# Side-chain edits in a nanobody against a histidine kinase

The target was a histidine kinase from Nostocaceae, possibly a single domain of it.

Target sequence: MGSSHIDLILDKLTALGQEIRNKLSNIRDLTEKMAVTPILQKGLDIGIKTTLEELVNSGKLTLQVITEIQPLQEPQFNSIWIEHREEIYRFFREALNNVIQHAQPPHGTATQVFVSLEQQGDKCTLVIANDGAILASTYRPKKGGYGTKIMDTIANELLDGVWEISVLPNGEVRVTLSWHLPN

Starting nanobody (both chains numbered sequentially): QVQLQESGGGLVQAGGSLRLSCAASGRTFSTDYMGWFRQAPGKEREFVATISWSLGSTYYTDSVKGRFTISRDNAKNTVYLQMNSLKPDDTAVYYCAASNIIPNEPIREAPVNYWGQGTQVTVSS

Here is the predicted structure of the unmutated complex.
Amino acid sequence: MGSSHIDLILDKLTALGQEIRNKLSNIRDLTEKMAVTPILQKGLDIGIKTTLEELVNSGKLTLQVITEIQPLQEPQFNSIWIEHREEIYRFFREALNNVIQHAQPPHGTATQVFVSLEQQGDKCTLVIANDGAILASTYRPKKGGYGTKIMDTIANELLDGVWEISVLPNGEVRVTLSWHLPN
Amino acid sequence: QVQLQESGGGLVQAGGSLRLSCAASGRTFSTDYMGWFRQAPGKEREFVATISWSLGSTYYTDSVKGRFTISRDNAKNTVYLQMNSLKPDDTAVYYCAASNIIPNEPIREAPVNYWGQGTQVTVSS
């Protein structure tokens, strides 16, 4: 077995190793999408409502949950929208987790959370708001604080994606994400 | 604006059964909570049963557990109350109720945004 014969075998093993690595990465990506996709199958609105009810039923979300969640005119068979919908849902989960971790008792003083989803033309708006700032003027979340970098990333991946977090004059803490539906 | 229309009330003998229906129209995405309240003569309106839109989670007042079953058809925007083993104490006007609050136990003190006109249920001995 000559030197060139061994080198050919090593080259083939290296190529096979790379192919296996690529296939494993693809399988991981599919598994992650499948884990999120089922709750969104019937639409973003249904996924958000189902998530809120699951969190209430499990006791993780103890605030009174008030909703104005409209169904969106979601594009059919649109791979861009499928990816955007998953990122929007991720934004919702991060915003809601921040409510649970910081605004909800025992860590905060909120009593209510409001979640809305609405569409005007191609523009969509998601709002997650709570009454946590009414009693504690020192709780003033803002962009650039801990836990908001993922929200910047998500908004930048959407079509005309913009997000804001603010404390309104009535003491409401409001997180808003807006985007446009793809064609 | 959600409009609620009840049907299925009437007169029934004790031990009998009735099925109430409530059809919702208008902004039906505002009906995350649908349910039934009742008001007997000279008494305050009381919670009977509720069902959530998404998971179909149900809650009942103690006096109707095991006898009443609430169900919901989201495609028809309709909620039903199957009332079995009826007693004279069940005599009341039954009101359909809807709210945009995610129901939990106990929901009986949550605000109701929309009321139906009511349907009379009379149980004779």

Nothing was measured experimentally: all structures and binding effects are computational predictions.

## 1. Trp53 to Asp

In the starting design, the first incumbent, CDR2 residue Trp53 lay against target Ile46 and Lys49. The Asp mutant scored below it. Asp53 formed a salt bridge with Lys49 but lost Ile46, and binder Phe29 lost its backbone hydrogen bond to Lys49. The new ion pair may not have repaid the cost of partly burying a charge.

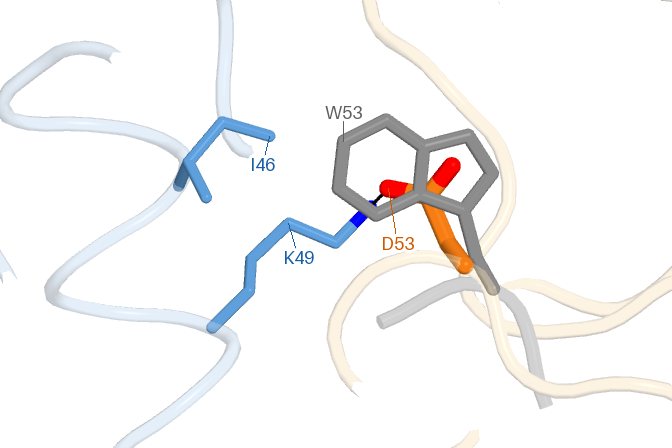
Trp53 to Asp near target Ile46 and Lys49, with the old side chain gray, the new one orange and target residues blue. These views use one predicted model apiece and draw its polar contacts as dashes; the description keeps to bonds found in a majority of the models.

## 2. Ser54 to Ile

Ser54 in CDR2 touched Lys49 and hydrogen-bonded to Thr50 on the target helix. Ile was predicted to stabilize the complex, and this mutant became the incumbent. It rested against both residues, probably covering their nonpolar portions better. The gain came although binder Trp53 lost its contacts and binder Arg27 its salt bridge to target Glu68.

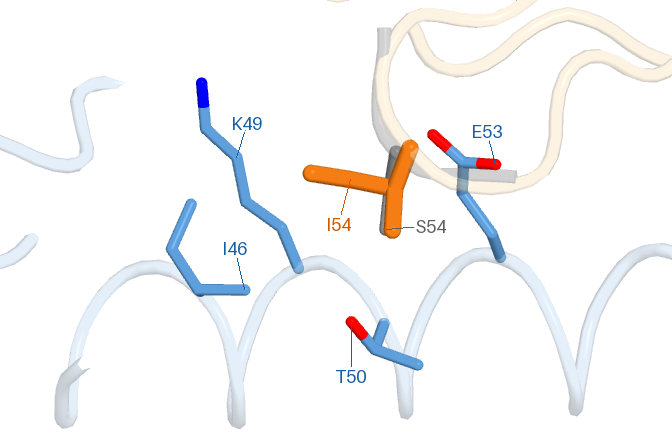
Ser54 to Ile beside target Ile46, Lys49, Thr50 and Glu53.

## 3. Pro103 to Leu

Pro103 in CDR3 only grazed target Val56. Replacing it was predicted to impair binding severely. Leu103 reached target Gln64, and binder Arg27 and Ser30 engaged target Glu68, but binder Ile102 lost contact with target Leu52 and Glu53. In this background, proline may have helped position its neighbor.

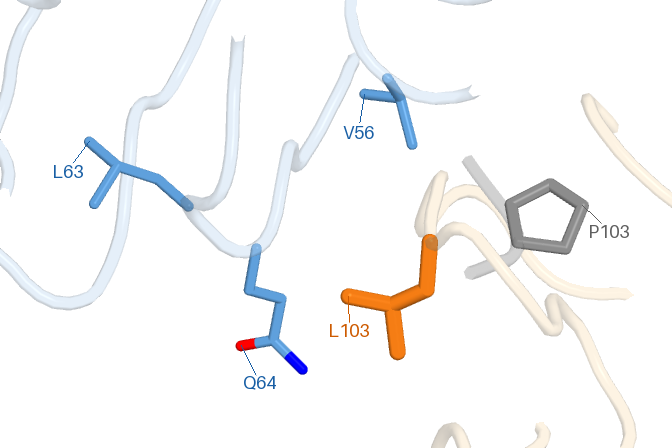
Pro103 to Leu with target Val56, Leu63 and Gln64.

## 4. Phe29 to Ser, Asp32 to Lys, Ser57 to Ala, Pro111 to Phe

In CDR1, Phe29 lay against target Ile69, Gln70 and Pro71, while Asp32 formed a salt bridge with target Lys49. Ser57 in CDR2 hydrogen-bonded to target Asn57, and Pro111 in CDR3 brushed target Gln64. The mutant scored far below the incumbent and could not be placed reliably. Charge repulsion at Lys49 and loss of the aromatic ring are plausible causes, but neither was isolated.

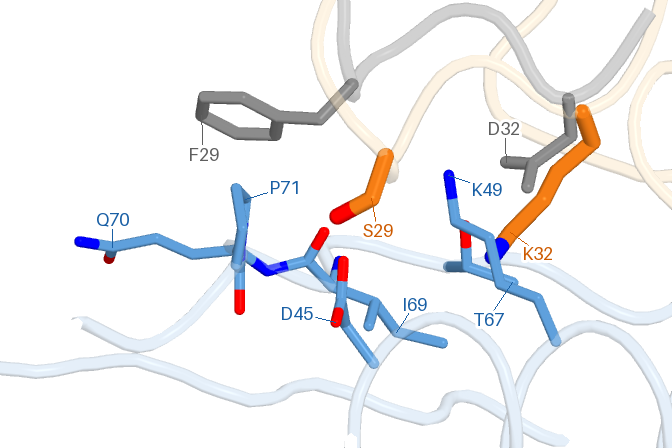
Phe29 to Ser and Asp32 to Lys, overlaid on the earlier pose, near target Lys49, Thr67 and Ile69 to Pro71.

## 5. Phe29 to Leu, Ser52 to Ile, Ile54 to Ser, Leu55 to Ser

Phe29 covered target Ile69 to Pro71. In CDR2, Ser52 hydrogen-bonded to target Glu53, Ile54 met target Lys49 and Thr50, and Leu55 leaned on Glu53. Together the edits were predicted to destabilize the complex greatly, and the binding geometry became uncertain. They undid the favorable Ile54 edit and removed the Ser52 hydroxyl, though the loss cannot be assigned to any one change.

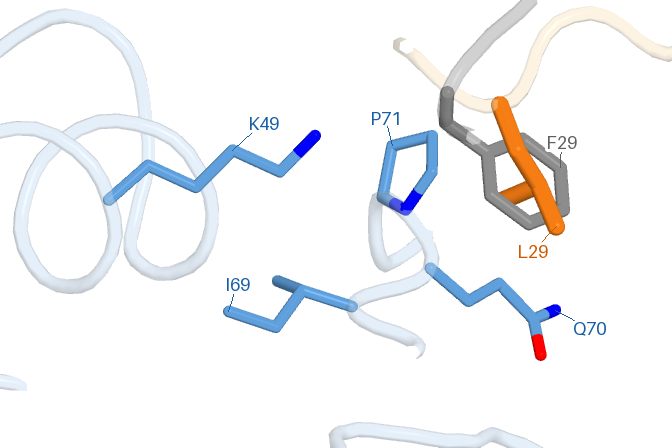
Phe29 to Leu, overlaid on the earlier pose, with target Lys49, Ile69, Gln70 and Pro71.

## 6. Tyr33 to Arg

Tyr33 in CDR1 had no persistent contact with the target. With Arg there, the design scored below the incumbent. Arg33 made no lasting contact either, so the interface does not explain the decline.

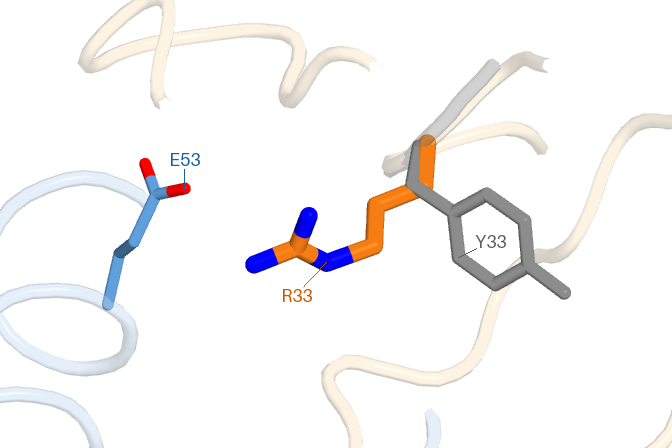
Tyr33 to Arg with target Glu53.

## 7. Tyr33 to Arg, Trp53 to Leu, Pro103 to Leu, Ile107 to Leu

Of these binder residues, Pro103 skimmed target Val56, while Tyr33, Trp53 and Ile107 (CDR3) had no regular partner on the target. The combination was predicted to improve binding and became the incumbent, carrying all four edits forward. Leu103 met target Gln64, binder Asn104 gained target Asn57, and the other edited residues still made no consistent contact. Arg33 and Leu103 had each been unfavorable alone, so their effects may depend on context. No single edit can be credited.

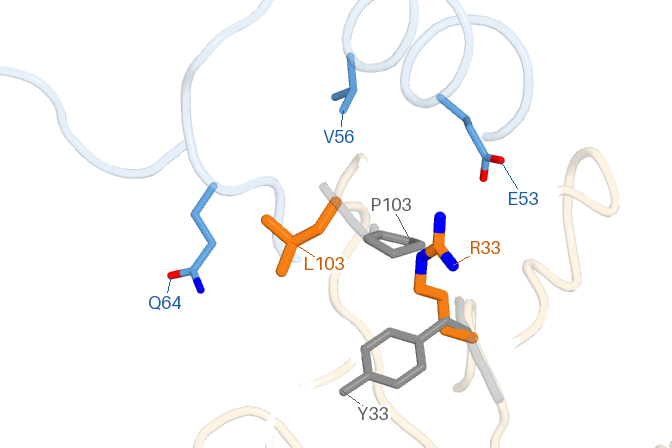
Pro103 to Leu and Tyr33 to Arg with target Glu53, Val56 and Gln64.

## 8. Asn100 to Asp

Asn100 in CDR3 paired backbone to backbone with Thr67 on the target strand, and also hydrogen-bonded to that residue's backbone and to target Glu68. A large destabilization of the complex was predicted. Asp100 kept only the backbone pairing and put a negative charge near Glu68, while binder Asp32 lost its packing against Thr67. Replacing a hydrogen-bond donor with a repelled carboxylate probably explains the cost.

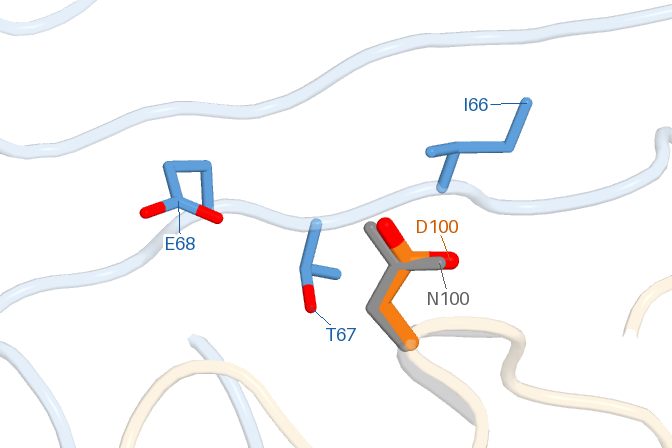
Asn100 to Asp beside target Ile66, Thr67 and Glu68.

## 9. Thr31 to Ile

Thr31 in CDR1 made only glancing contact with target Lys49. The Ile mutant scored above the incumbent and replaced it. Ile31 touched Lys49 just as lightly, leaving the gain unexplained by contacts.

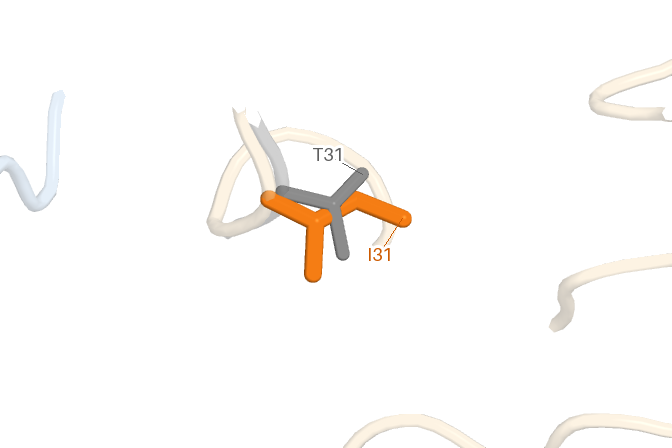
Thr31 to Ile, with no target residue near enough to draw.

## 10. Phe29 to Tyr, Ser30 to Lys, Leu55 to Phe, Asn100 to His

Phe29 lay against target Gln70 and Pro71, with a backbone hydrogen bond to target Lys49. Ser30 in CDR1 brushed target Thr67 and Glu68, Leu55 touched target Glu53, and Asn100 hydrogen-bonded to Thr67. These edits were predicted to impair binding heavily, and no dependable arrangement of the complex emerged. Losing Asn100 is a suspect, given the Asp result, but His was never tested alone.

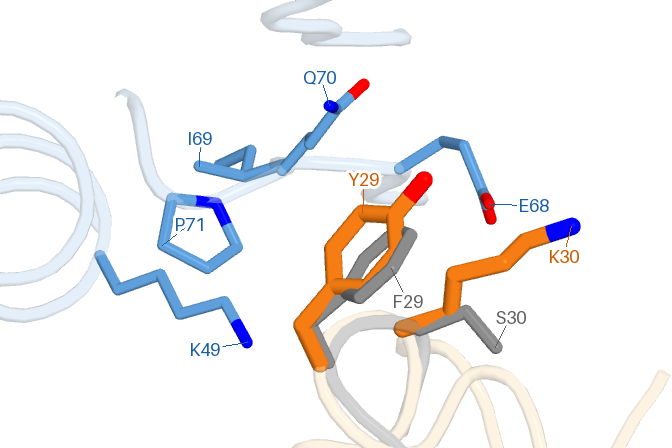
Phe29 to Tyr and Ser30 to Lys, overlaid on the earlier pose, near target Lys49 and Glu68 to Pro71.

## 11. Asp32 to Asn, Leu55 to Pro, Leu103 to Phe, Asn104 to Ala

Asp32 formed a salt bridge with target Lys49 and a hydrogen bond with target Thr67. Leu55 touched target Glu53, Leu103 target Gln64, and Asn104 target Val56 and Asn57. The mutant scored far below the incumbent.

Asn32 kept Thr67 but lost the salt bridge, Pro55 kept Glu53, Phe103 added target Leu63, and Ala104 merely grazed Val56. Binder Arg33 gained a salt bridge to Glu53, yet binder Ser52 and Ile54 lost that residue, and binder Asn100 lost a hydrogen bond to Thr67. These scattered losses probably outweighed the gains.

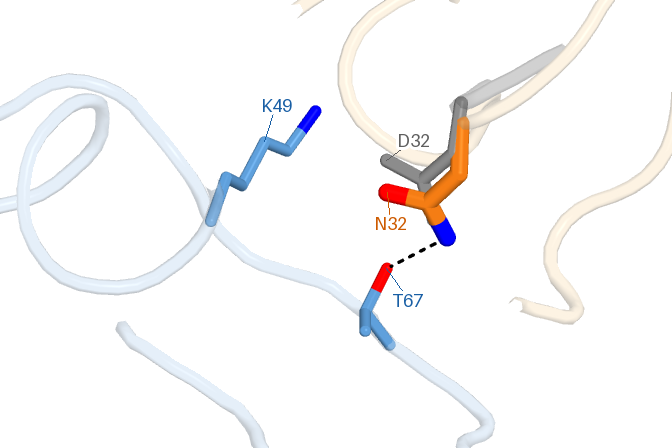
Asp32 to Asn with target Lys49 and Thr67.

## 12. Ile102 to His

Ile102 in CDR3 spanned the target's helix (Glu53, Val56) and strand (Val65, Thr67), pairing its backbone with Val65. His was predicted to destabilize the complex sharply. It retained only the Val65 interactions, while binder Asp32 and Ile54 lost packing against Thr67 and Glu53, respectively. A flat, polar ring seems poorly suited to this partly nonpolar site.

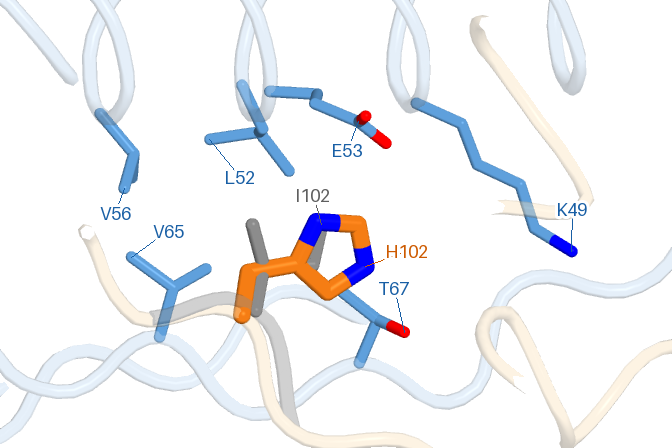
Ile102 to His among target Lys49, Leu52, Glu53, Val56, Val65 and Thr67.

## 13. Leu55 to Met

Leu55 rested on target Glu53. The Met mutant scored about level with the incumbent, which was retained. Met55 also reached target Thr50 and Glu54, and binder Ser57 gained a hydrogen bond to Glu53. Extra contact with this polar stretch of helix apparently added little.

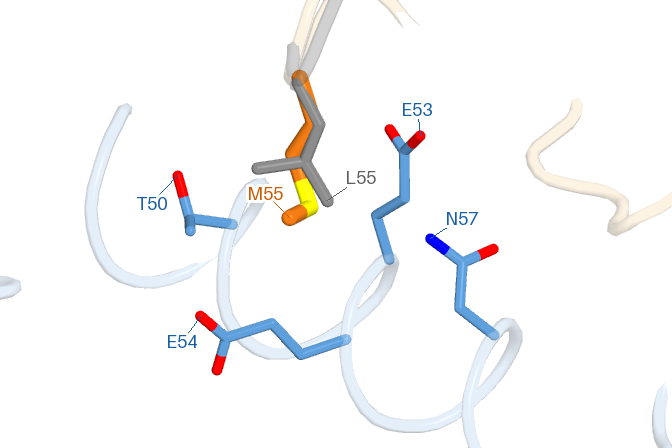
Leu55 to Met along target Thr50, Glu53, Glu54 and Asn57.

## 14. Ile102 to Val

Ile102 contacted target Glu53, Val56, Val65 and Thr67. Shortening it by one carbon was predicted to impair binding greatly. Val102 kept the backbone pairing and most contacts but no longer reached Thr67, against which binder Asp32 also stopped packing. Together with the His result, this suggests that the site needs isoleucine's size and shape as well as its nonpolar character.

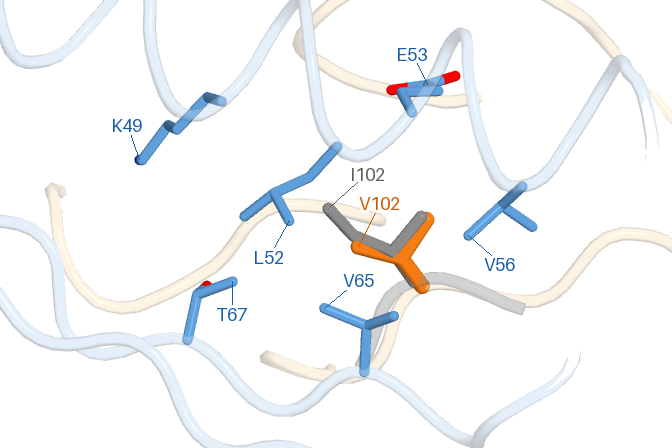
Ile102 to Val among target Lys49, Leu52, Glu53, Val56, Val65 and Thr67.

## 15. Phe29 to Tyr

Phe29 sat against the target loop at Gln70 and Pro71, its backbone hydrogen-bonded to target Lys49. Predicted binding was essentially unchanged, and the incumbent stayed. Tyr29 preserved those contacts, so its hydroxyl seems tolerated. This edit alone is therefore unlikely to explain the drop in mutant 10.

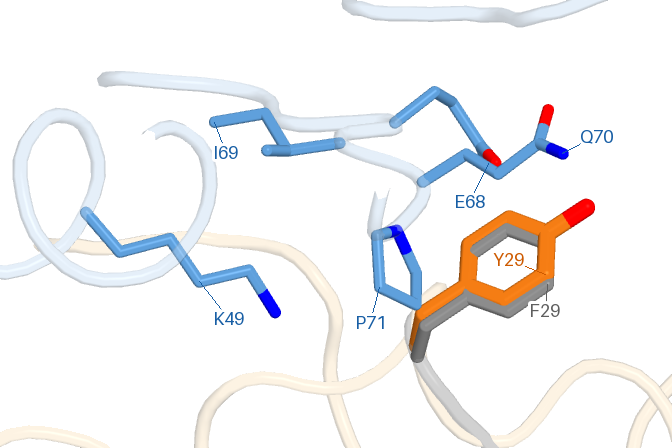
Phe29 to Tyr near target Lys49 and Glu68 to Pro71.

## 16. Ile101 to Leu

Ile101 in CDR3 lay against target Gln64. The Leu mutant scored below the incumbent. It kept Gln64 and added target Ile66, but binder Asp32 lost its packing against target Thr67. Isoleucine's beta branching may better support the extended backbone between binder Asn100 and Ile102.

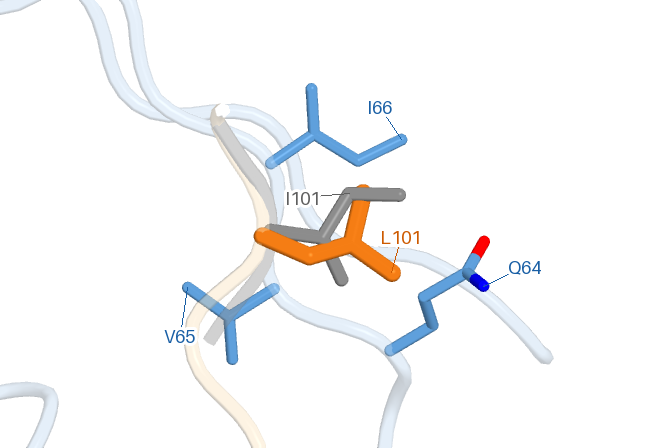
Ile101 to Leu beside target Gln64, Val65 and Ile66.

## 17. Arg33 to Ala

Arg33 had no sustained contact with the target. Truncating it was predicted to destabilize the complex, so Arg stayed. Ala33 also lacked contacts, and binder Asn100 lost a hydrogen bond to the backbone of target Thr67. Since Tyr had outscored Arg earlier, a large side chain here may matter more than charge, perhaps by supporting CDR3.

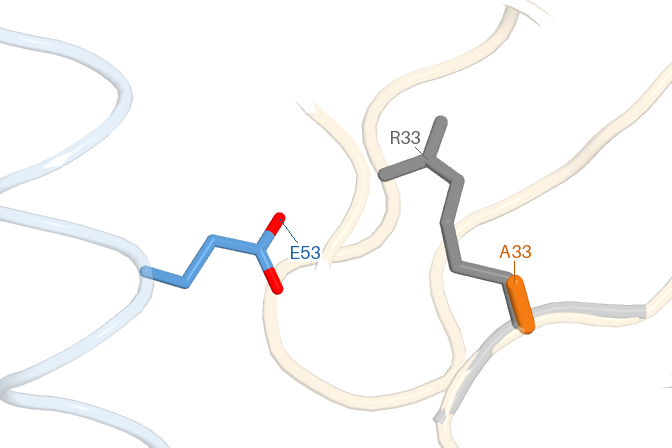
Arg33 to Ala with target Glu53.

## What the predictions favor for this target

Mutant 9 was the best design overall, scoring far above the start with a confidently modelled interface. It carried Ile31, Arg33, Leu53, Ile54, Leu103 and Leu107.

Final sequence: QVQLQESGGGLVQAGGSLRLSCAASGRTFSIDRMGWFRQAPGKEREFVATISLILGSTYYTDSVKGRFTISRDNAKNTVYLQMNSLKPDDTAVYYCAASNIILNEPLREAPVNYWGQGTQVTVSS

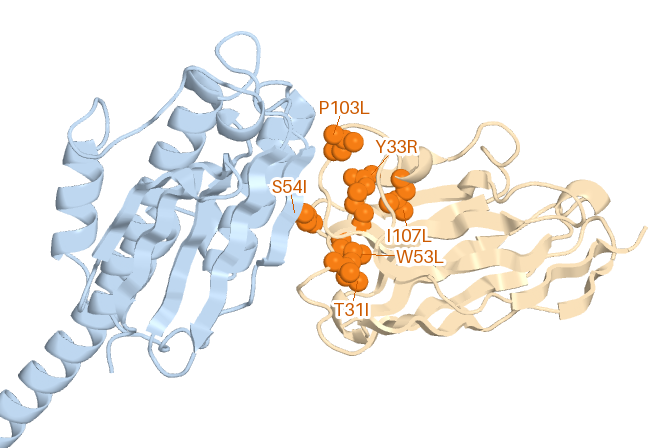
The final complex, with the target pale blue, the binder pale orange and side chains that differ from the start as orange spheres.

The predictions favor a CDR3 that pairs its backbone with the target strand at Val65 and Thr67. On the binder, this calls for the neutral amide of Asn100, a beta-branched Ile101, and Ile102 reaching between strand and helix. Against the helix, they favor nonpolar Ile54 over target Lys49, with Leu or Met at binder position 55. Phe and Tyr served equally at binder position 29, beside target Gln70 and Pro71.

Binder Asp32, paired with target Lys49, and binder Ser52, bonded to target Glu53, seem worth keeping, though neither was edited alone. Ile31 and a large residue at binder position 33 were favored despite little or no direct contact, while Leu103 was accepted only alongside other edits.

The predictions argue against Asp at binder position 53, a negative charge beside target Glu68, and a smaller or polar replacement for binder Ile102. They also discourage changing several established contact residues at once, which scored far lower each time.